User: The target is a spore coat U domain-containing protein from Geminicoccus, possibly just one domain of it.

Target sequence: MNWPWPIMLGVAVLLAGGGPARAGCGVQIAALSFGVIDTARTNQATGKVTIRCDEPQTVQVGLSAGGGGVERRLAGPGRDVIPYFVFAAPGGMLPWGDGAVIGPPVAATLDGSAAVDLPAYGVIPPVPGTQPGTYADSLLVTIIF

Starting antibody Fv, numbered sequentially along each chain: VH: EVQLVESGGGLVQPGGSLRLSCAASGFTIEDYNMHWVRQAPGKGLEWVGLILPYNGNTIYDPKFQDRATISADNSKNTAYLQMNSLRAEDTAVYYCARDDFFIDFYWGQGTLVTVSS VL: DIQMTQSPSSLSASVGDRVTITCRASRDRNTLINWYQQKPGKAPKVLIYYTSFLKEGVPSRFSGSGSGTDYTLTISSLQPEDFATYYCLQASGNLLTFGQGTKVEIK

Predicted structure:
Amino acid sequence: MNWPWPIMLGVAVLLAGGGPARAGCGVQIAALSFGVIDTARTNQATGKVTIRCDEPQTVQVGLSAGGGGVERRLAGPGRDVIPYFVFAAPGGMLPWGDGAVIGPPVAATLDGSAAVDLPAYGVIPPVPGTQPGTYADSLLVTIIF
Amino acid sequence: EVQLVESGGGLVQPGGSLRLSCAASGFTIEDYNMHWVRQAPGKGLEWVGLILPYNGNTIYDPKFQDRATISADNSKNTAYLQMNSLRAEDTAVYYCARDDFFIDFYWGQGTLVTVSS
Amino acid sequence: DIQMTQSPSSLSASVGDRVTITCRASRDRNTLINWYQQKPGKAPKVLIYYTSFLKEGVPSRFSGSGSGTDYTLTISSLQPEDFATYYCLQASGNLLTFGQGTKVEIK
């Protein structure tokens, strides 16, 4: 008996490398998960980057382009891909990147004790004809002091 | 059926004000960003600003920020544009538009505002 | 504060011609560009979103491309219904900026 093959989605796994010892910042991430998407519609998800630093400061938080290099793509079975986008604001106004090939980084102002939450707004545009399967990508989070 | 109907246009004297309405049907404005765009006769499109009706936040092109106010009444499913200190160069067709993550701008038919000295 | 320069401002072409319209941003922000078609007396409609994605229902003769500061809309074989004014729209830094438009006329 064959089960429906869901189009699964993007788990954007965001990792911070060791930061500069001077800054003393940590990062926690809630990944973007689109779940089962409707290929005929715009699909949305939210993720979150949480930052805490030991000292008051303003940092820039960058998101890489992911495995696609110059555009964000969820990799699926074989060579199948789905485009996706990550915005720093609702409604698709501000692509969130690292200032290289996709949008600018997002500023975070830290008071030296409280964490700051930076919501990430994920979008998969209509992708008719997409093969069923599991699609995923990984993004690198960079803190720029 | 999705519709946007702008109203409130007409003839205005220089220095006056306008209040435009954008009545939406077939969708709930709270789920989208709502924009105002204008077009002077024979000229190109010019973005005025937007509102995010779910929280009331607004963003304006700097050239309008001192004299334009965009608002929304979610219970009436309607967005509004107020502009003050009108001049002849404000003569334009004013459009509202529904924005779906910068993928699909669904435009109204527009309402003409004429500023005549 | 990005300026969009769209070129040409107008062009004359024949049915079947390949037409290319360019928008140039004043700064490289790696932003998203939409392309709109407007016919006289009508509201604009989207052709291309996110730089290169074709809106459902738009003929495949339309395509978009670009990165950095230079973006193009291409019509591979112009049809009678394609005589219109075309606009690019950039989203950057919480602001939207239209190009000034390109009028495509029949030769």

Expert: All structures and outcomes here are computed predictions, not laboratory measurements.

User: What does L:Y49W do in the light-chain framework?

Expert: It is predicted to diminish binding. L:Y49 rests against target P125, whereas the variant has no reliable placement on the target. The larger indole may fit poorly against that proline. Tyrosine stays.

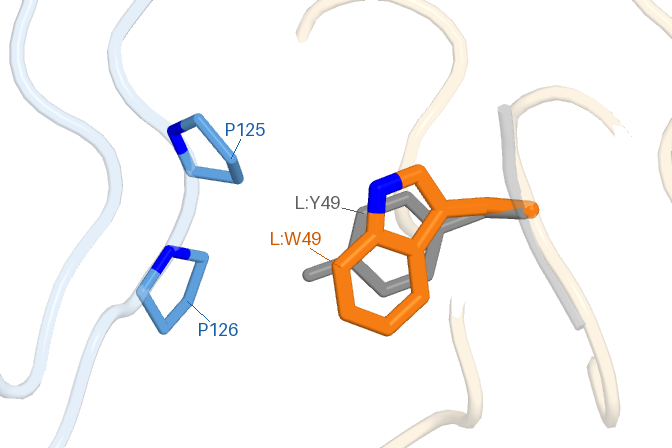
L:Y49W near target P125 and P126, with the old side chain gray, the new one orange and target residues blue. In every panel, a dashed line is a polar contact in that particular model; the text goes by what most predictions agree on, which may be fewer bonds.

User: What about L:N30S in CDR-L1?

Expert: The calculation disfavors it. L:N30 lies against target I102, and the shorter serine may not reach as far, though the modelled complex is too uncertain to tell.

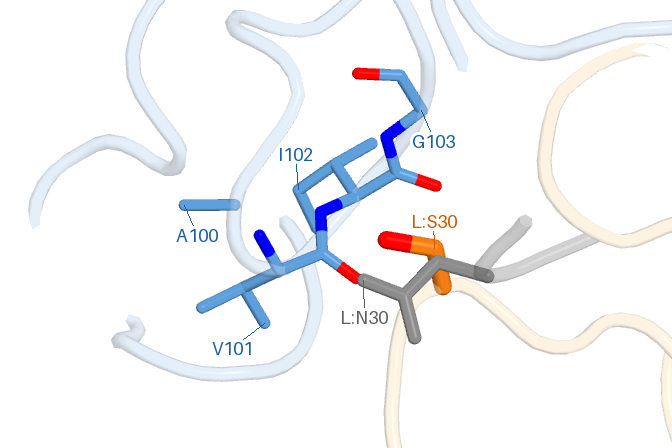
L:N30S beside target A100, V101, I102 and G103.

User: How does H:D99E fare in CDR-H3?

Expert: This variant is predicted to bind more weakly. H:D99 only grazes target G91 and M93. Glutamate keeps the charge but adds length, and no dependable binding geometry emerges.

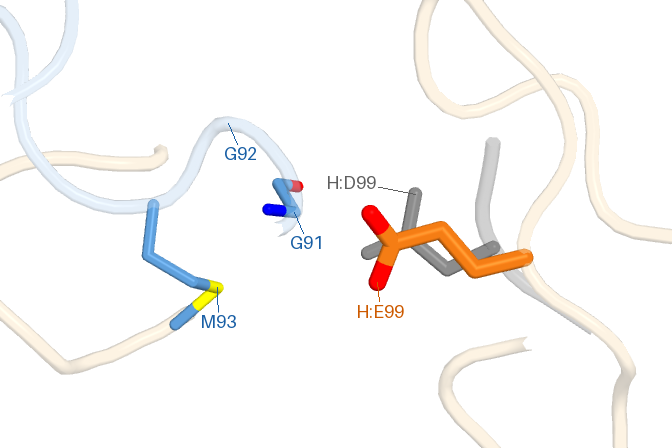
H:D99E laid onto the parent's pose, with target G91, G92 and M93.

User: And H:D99P?

Expert: It too is disfavored by the calculation, with the antibody's position unresolved. Since both a longer acid and a rigid ring do worse despite aspartate's marginal contacts, H:D99 may help shape the loop.

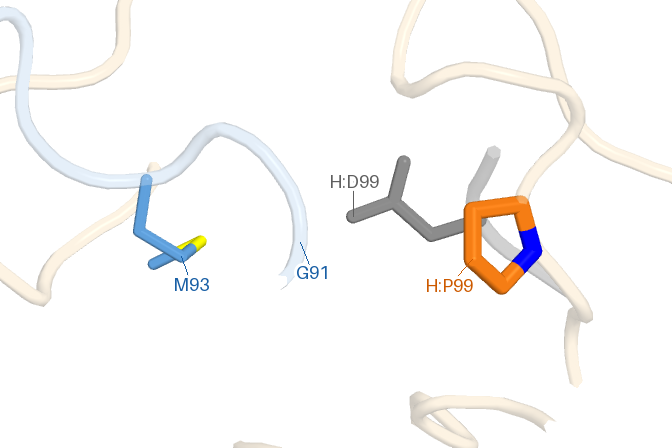
H:D99P superposed on the parent's pose, with target G91 and M93.

User: What happens with H:L52E in CDR-H2?

Expert: It is predicted to boost binding. Leucine has no consistent target contact, and glutamate just brushes target P90. That hardly explains the gain, although a charged group may suit a position that is probably exposed to water. This variant becomes the parent sequence.

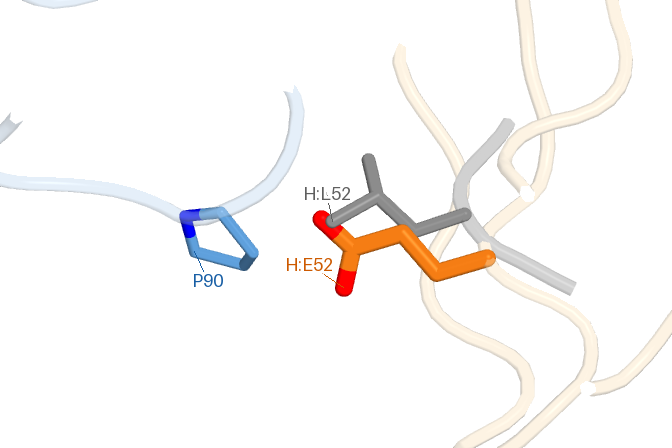
H:L52E next to target P90.

User: What about H:D100Y/L:Y50R, in CDR-H3 and CDR-L2?

Expert: The pair is predicted to bind much more weakly. In the parent sequence, H:D100 hydrogen-bonds to target T42, and L:Y50 packs against target F85 and F87. The variant cannot be positioned with confidence. Swapping a small acid for a ring could disturb the bond, and arginine could sit badly on a hydrophobic patch, but the two effects cannot be separated.

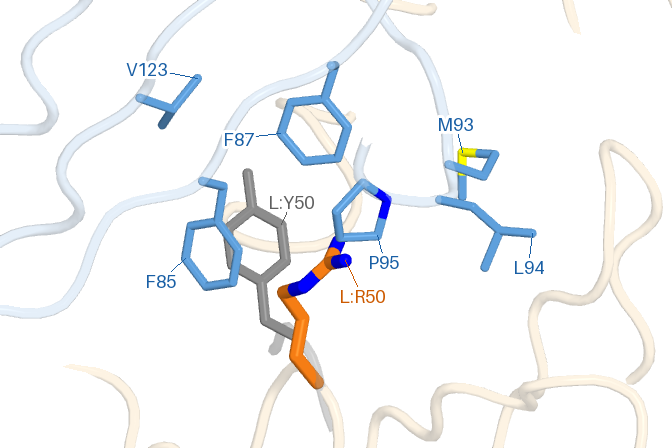
L:Y50R with target F85, F87, M93, L94, P95 and V123.

User: How does L:Y49V compare?

Expert: Predicted binding is weaker, and the docking is uncertain. Valine is short and branched, so it may not reproduce tyrosine's contact with target P125. With tryptophan also disfavored, both size and shape seem to matter.

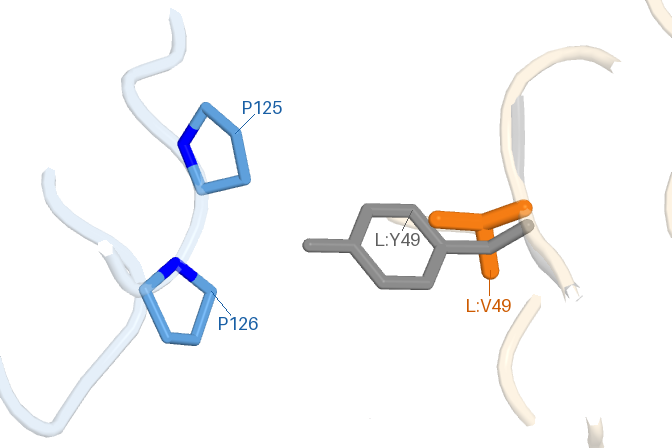
L:Y49V laid onto the parent's pose, near target P125 and P126.

User: What does H:F101Y do in CDR-H3?

Expert: The calculation favors it. Phenylalanine contacts target Q44, G91 and V123. Tyrosine keeps these, also reaches target F87, P90 and G92, and hydrogen-bonds to the G91 backbone. Glycine leaves its backbone accessible, which plausibly suits the added hydroxyl. Elsewhere, H:F102 gains contact with target M93, and L:L32 with target F85. The parent sequence now carries H:L52E/H:F101Y.

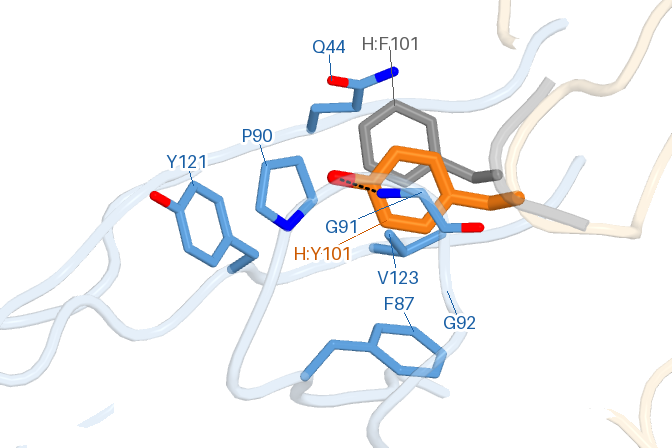
H:F101Y among target Q44, F87, P90, G91, G92, Y121 and V123.

User: And H:D100K/L:Y50W?

Expert: Together they are predicted to diminish binding sharply. Lysine loses aspartate's hydrogen bond to target T42 and only skims target Q44 and G91. Tryptophan keeps target F85 and F87 and extends to V123 and P125. Meanwhile, H:F102 loses target G92, and L:L32 loses target F87. Either mutation could be responsible, and neither is kept.

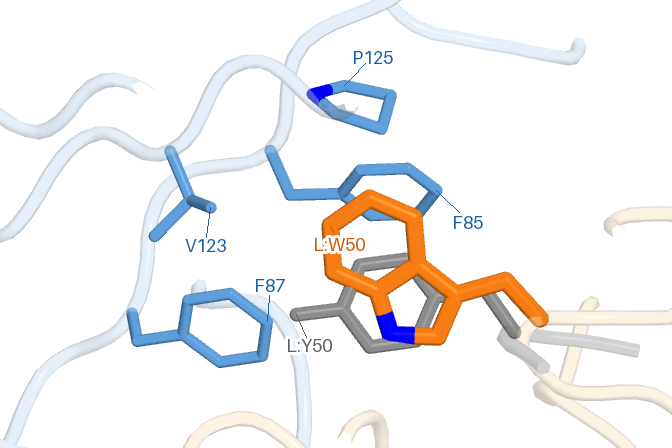
L:Y50W against target F85, F87, V123 and P125.

User: What about H:N57E/H:Y101F, which changes CDR-H2 and restores the phenylalanine?

Expert: This variant is predicted to bind more tightly and becomes the parent sequence. Neither H:N57 nor H:E57 holds a lasting target contact. H:F101 gives up tyrosine's hydrogen bond and broader reach, settling against target T42, Q44 and V123, while L:R29 gains contact with target L94.

The contacts do not account for the gain. Only H:N57E separates this variant from the earlier H:L52E parent, which suggests that the glutamate helps indirectly. Which ring is better alongside it remains open.

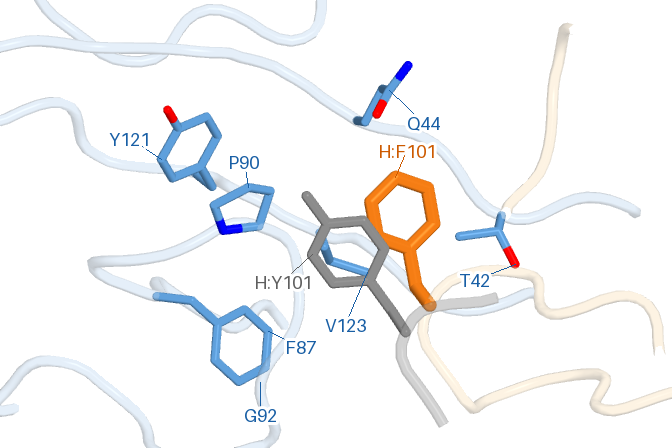
H:Y101F with target T42, Q44, F87, P90, G92, Y121 and V123.

User: How does L:L89Y fare in CDR-L3?

Expert: It is strongly disfavored by the calculation. Leucine makes only glancing contact with target M93, and tyrosine yields no trustworthy complex. This position usually lies where the heavy and light domains meet, so a bulky ring may disturb the antibody's own packing.

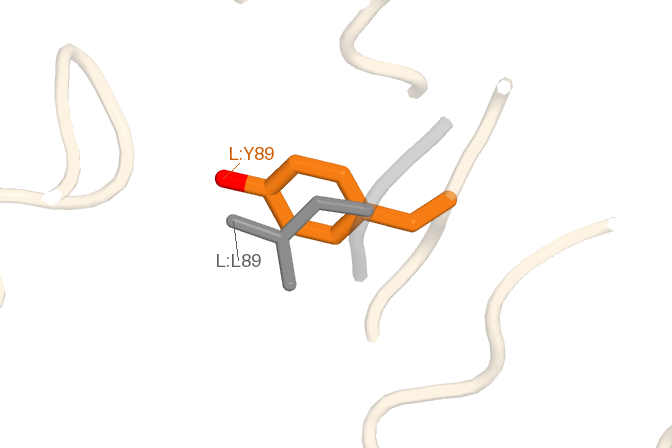
L:L89Y, with no target residue close enough to be drawn.

User: What does L:Y50W do alone?

Expert: It is predicted to bind far more weakly. Tryptophan again adds target V123 and P125 to the F85 and F87 that tyrosine covers, but the antibody shifts. H:F101 gains target F87, G91 and G92, yet both it and H:I103 lose target T42, and H:F102 loses target M93. The bigger ring seems to win local contact at the expense of CDR-H3's fit.

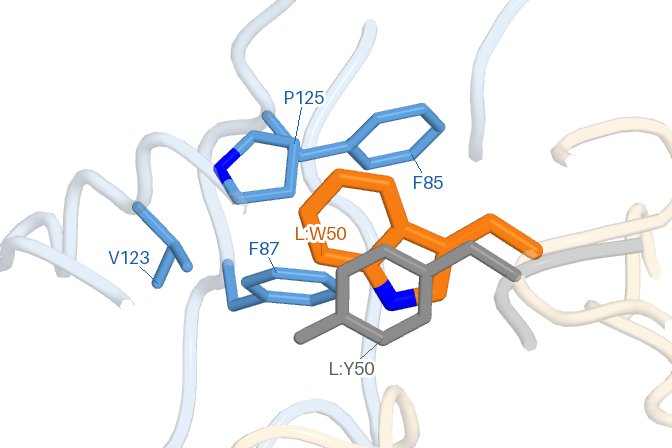
L:Y50W beside target F85, F87, V123 and P125.

User: And H:F102L in CDR-H3?

Expert: Predicted binding drops steeply. H:F102 lies on target G92 and M93, while the leucine variant has no well-defined placement. A flat ring probably fits over glycine and beside methionine's sulfur better than a branched chain does.

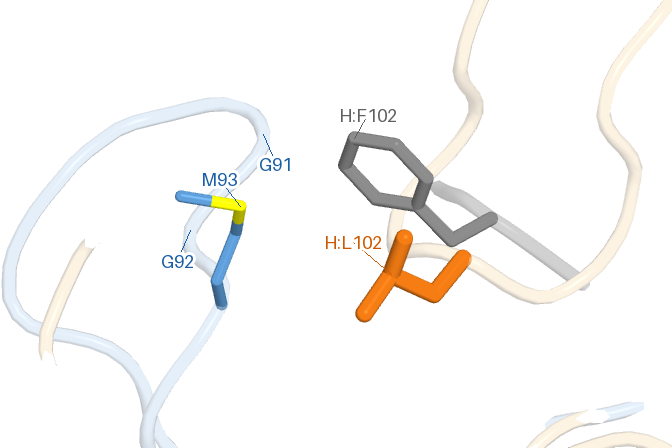
H:F102L near target G91, G92 and M93.

User: What happens with H:I103R, in the same loop?

Expert: The calculation disfavors it heavily. Isoleucine packs against target T42 and P125. Arginine instead forms a salt bridge with target E71 and touches F85, with the antibody bound in a different orientation. The long, charged side chain apparently does not suit the original site, and the salt bridge does not compensate.

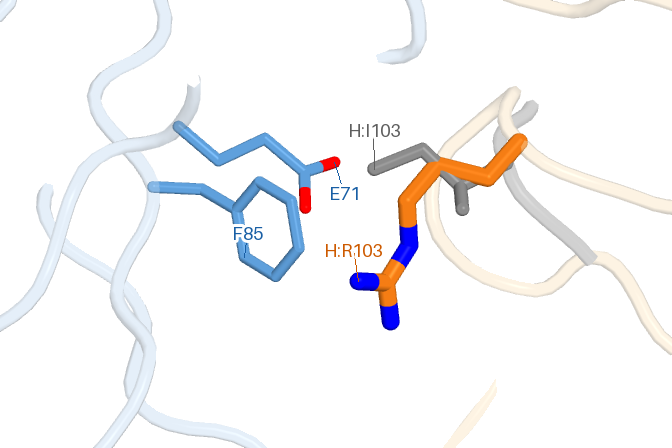
H:I103R with target E71 and F85, the old binder laid onto the new pose.

User: What does L:Y49W do in the current parent sequence?

Expert: Here it is predicted to diminish binding greatly. Tyrosine still rests on target P125, and tryptophan again leaves the complex poorly defined, so the preference holds in both backgrounds.

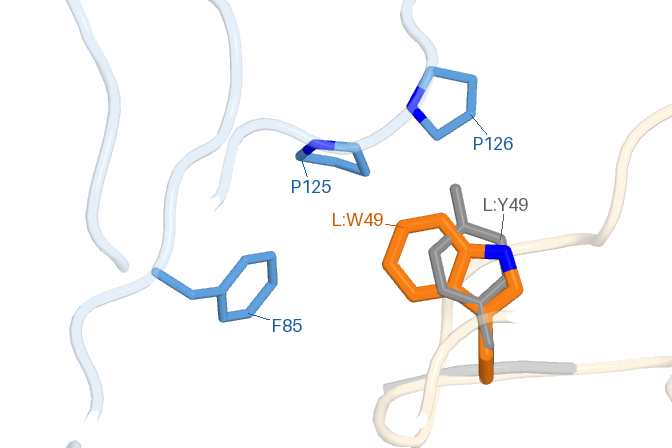
L:Y49W near target F85, P125 and P126.

User: Which design is best overall?

Expert: The one carrying H:L52E/H:N57E, with H:F101 as at the start. It is predicted to bind far more tightly than the starting antibody, and its modelled interface is moderately confident.

Its sequence is: VH: EVQLVESGGGLVQPGGSLRLSCAASGFTIEDYNMHWVRQAPGKGLEWVGLIEPYNGETIYDPKFQDRATISADNSKNTAYLQMNSLRAEDTAVYYCARDDFFIDFYWGQGTLVTVSS VL: DIQMTQSPSSLSASVGDRVTITCRASRDRNTLINWYQQKPGKAPKVLIYYTSFLKEGVPSRFSGSGSGTDYTLTISSLQPEDFATYYCLQASGNLLTFGQGTKVEIK

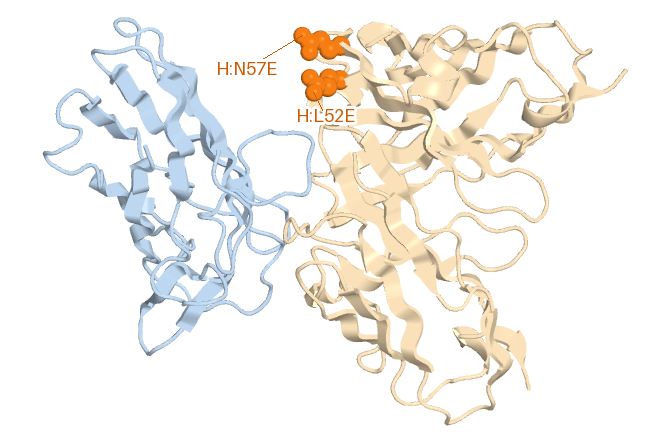
The final complex, with the target pale blue, the binder pale orange and side chains that differ from the start as orange spheres.

User: What does this target want from a binder?

Expert: The predictions favor closely fitted, mostly hydrophobic side chains. Target P83, F85, F87 and P125 take the aromatic rings of L:Y49, L:Y50 and L:F53, with tyrosine preferred over the replacements tried at L:49 and L:50. The target loop around G92 and M93 takes H:F102, L:L32 and L:A91, and the latter two also form backbone hydrogen bonds with M93. L:T31 and L:N34 add packing there, and L:R29 meets target L94.

Around target T42, Q44 and V123, the calculation favors phenylalanine or tyrosine at H:101 and a compact hydrophobic residue at H:103, with H:D100 supplying a hydrogen bond. Glutamates at H:52 and H:57 are favored despite little or no direct contact.

The predictions argue against tryptophan at L:49 or L:50, valine at L:49, leucine at H:102 and arginine at H:103. They also favor keeping H:D99, L:N30 and L:L89. Extra contacts or a new salt bridge appear not to help when they displace the rest of the interface.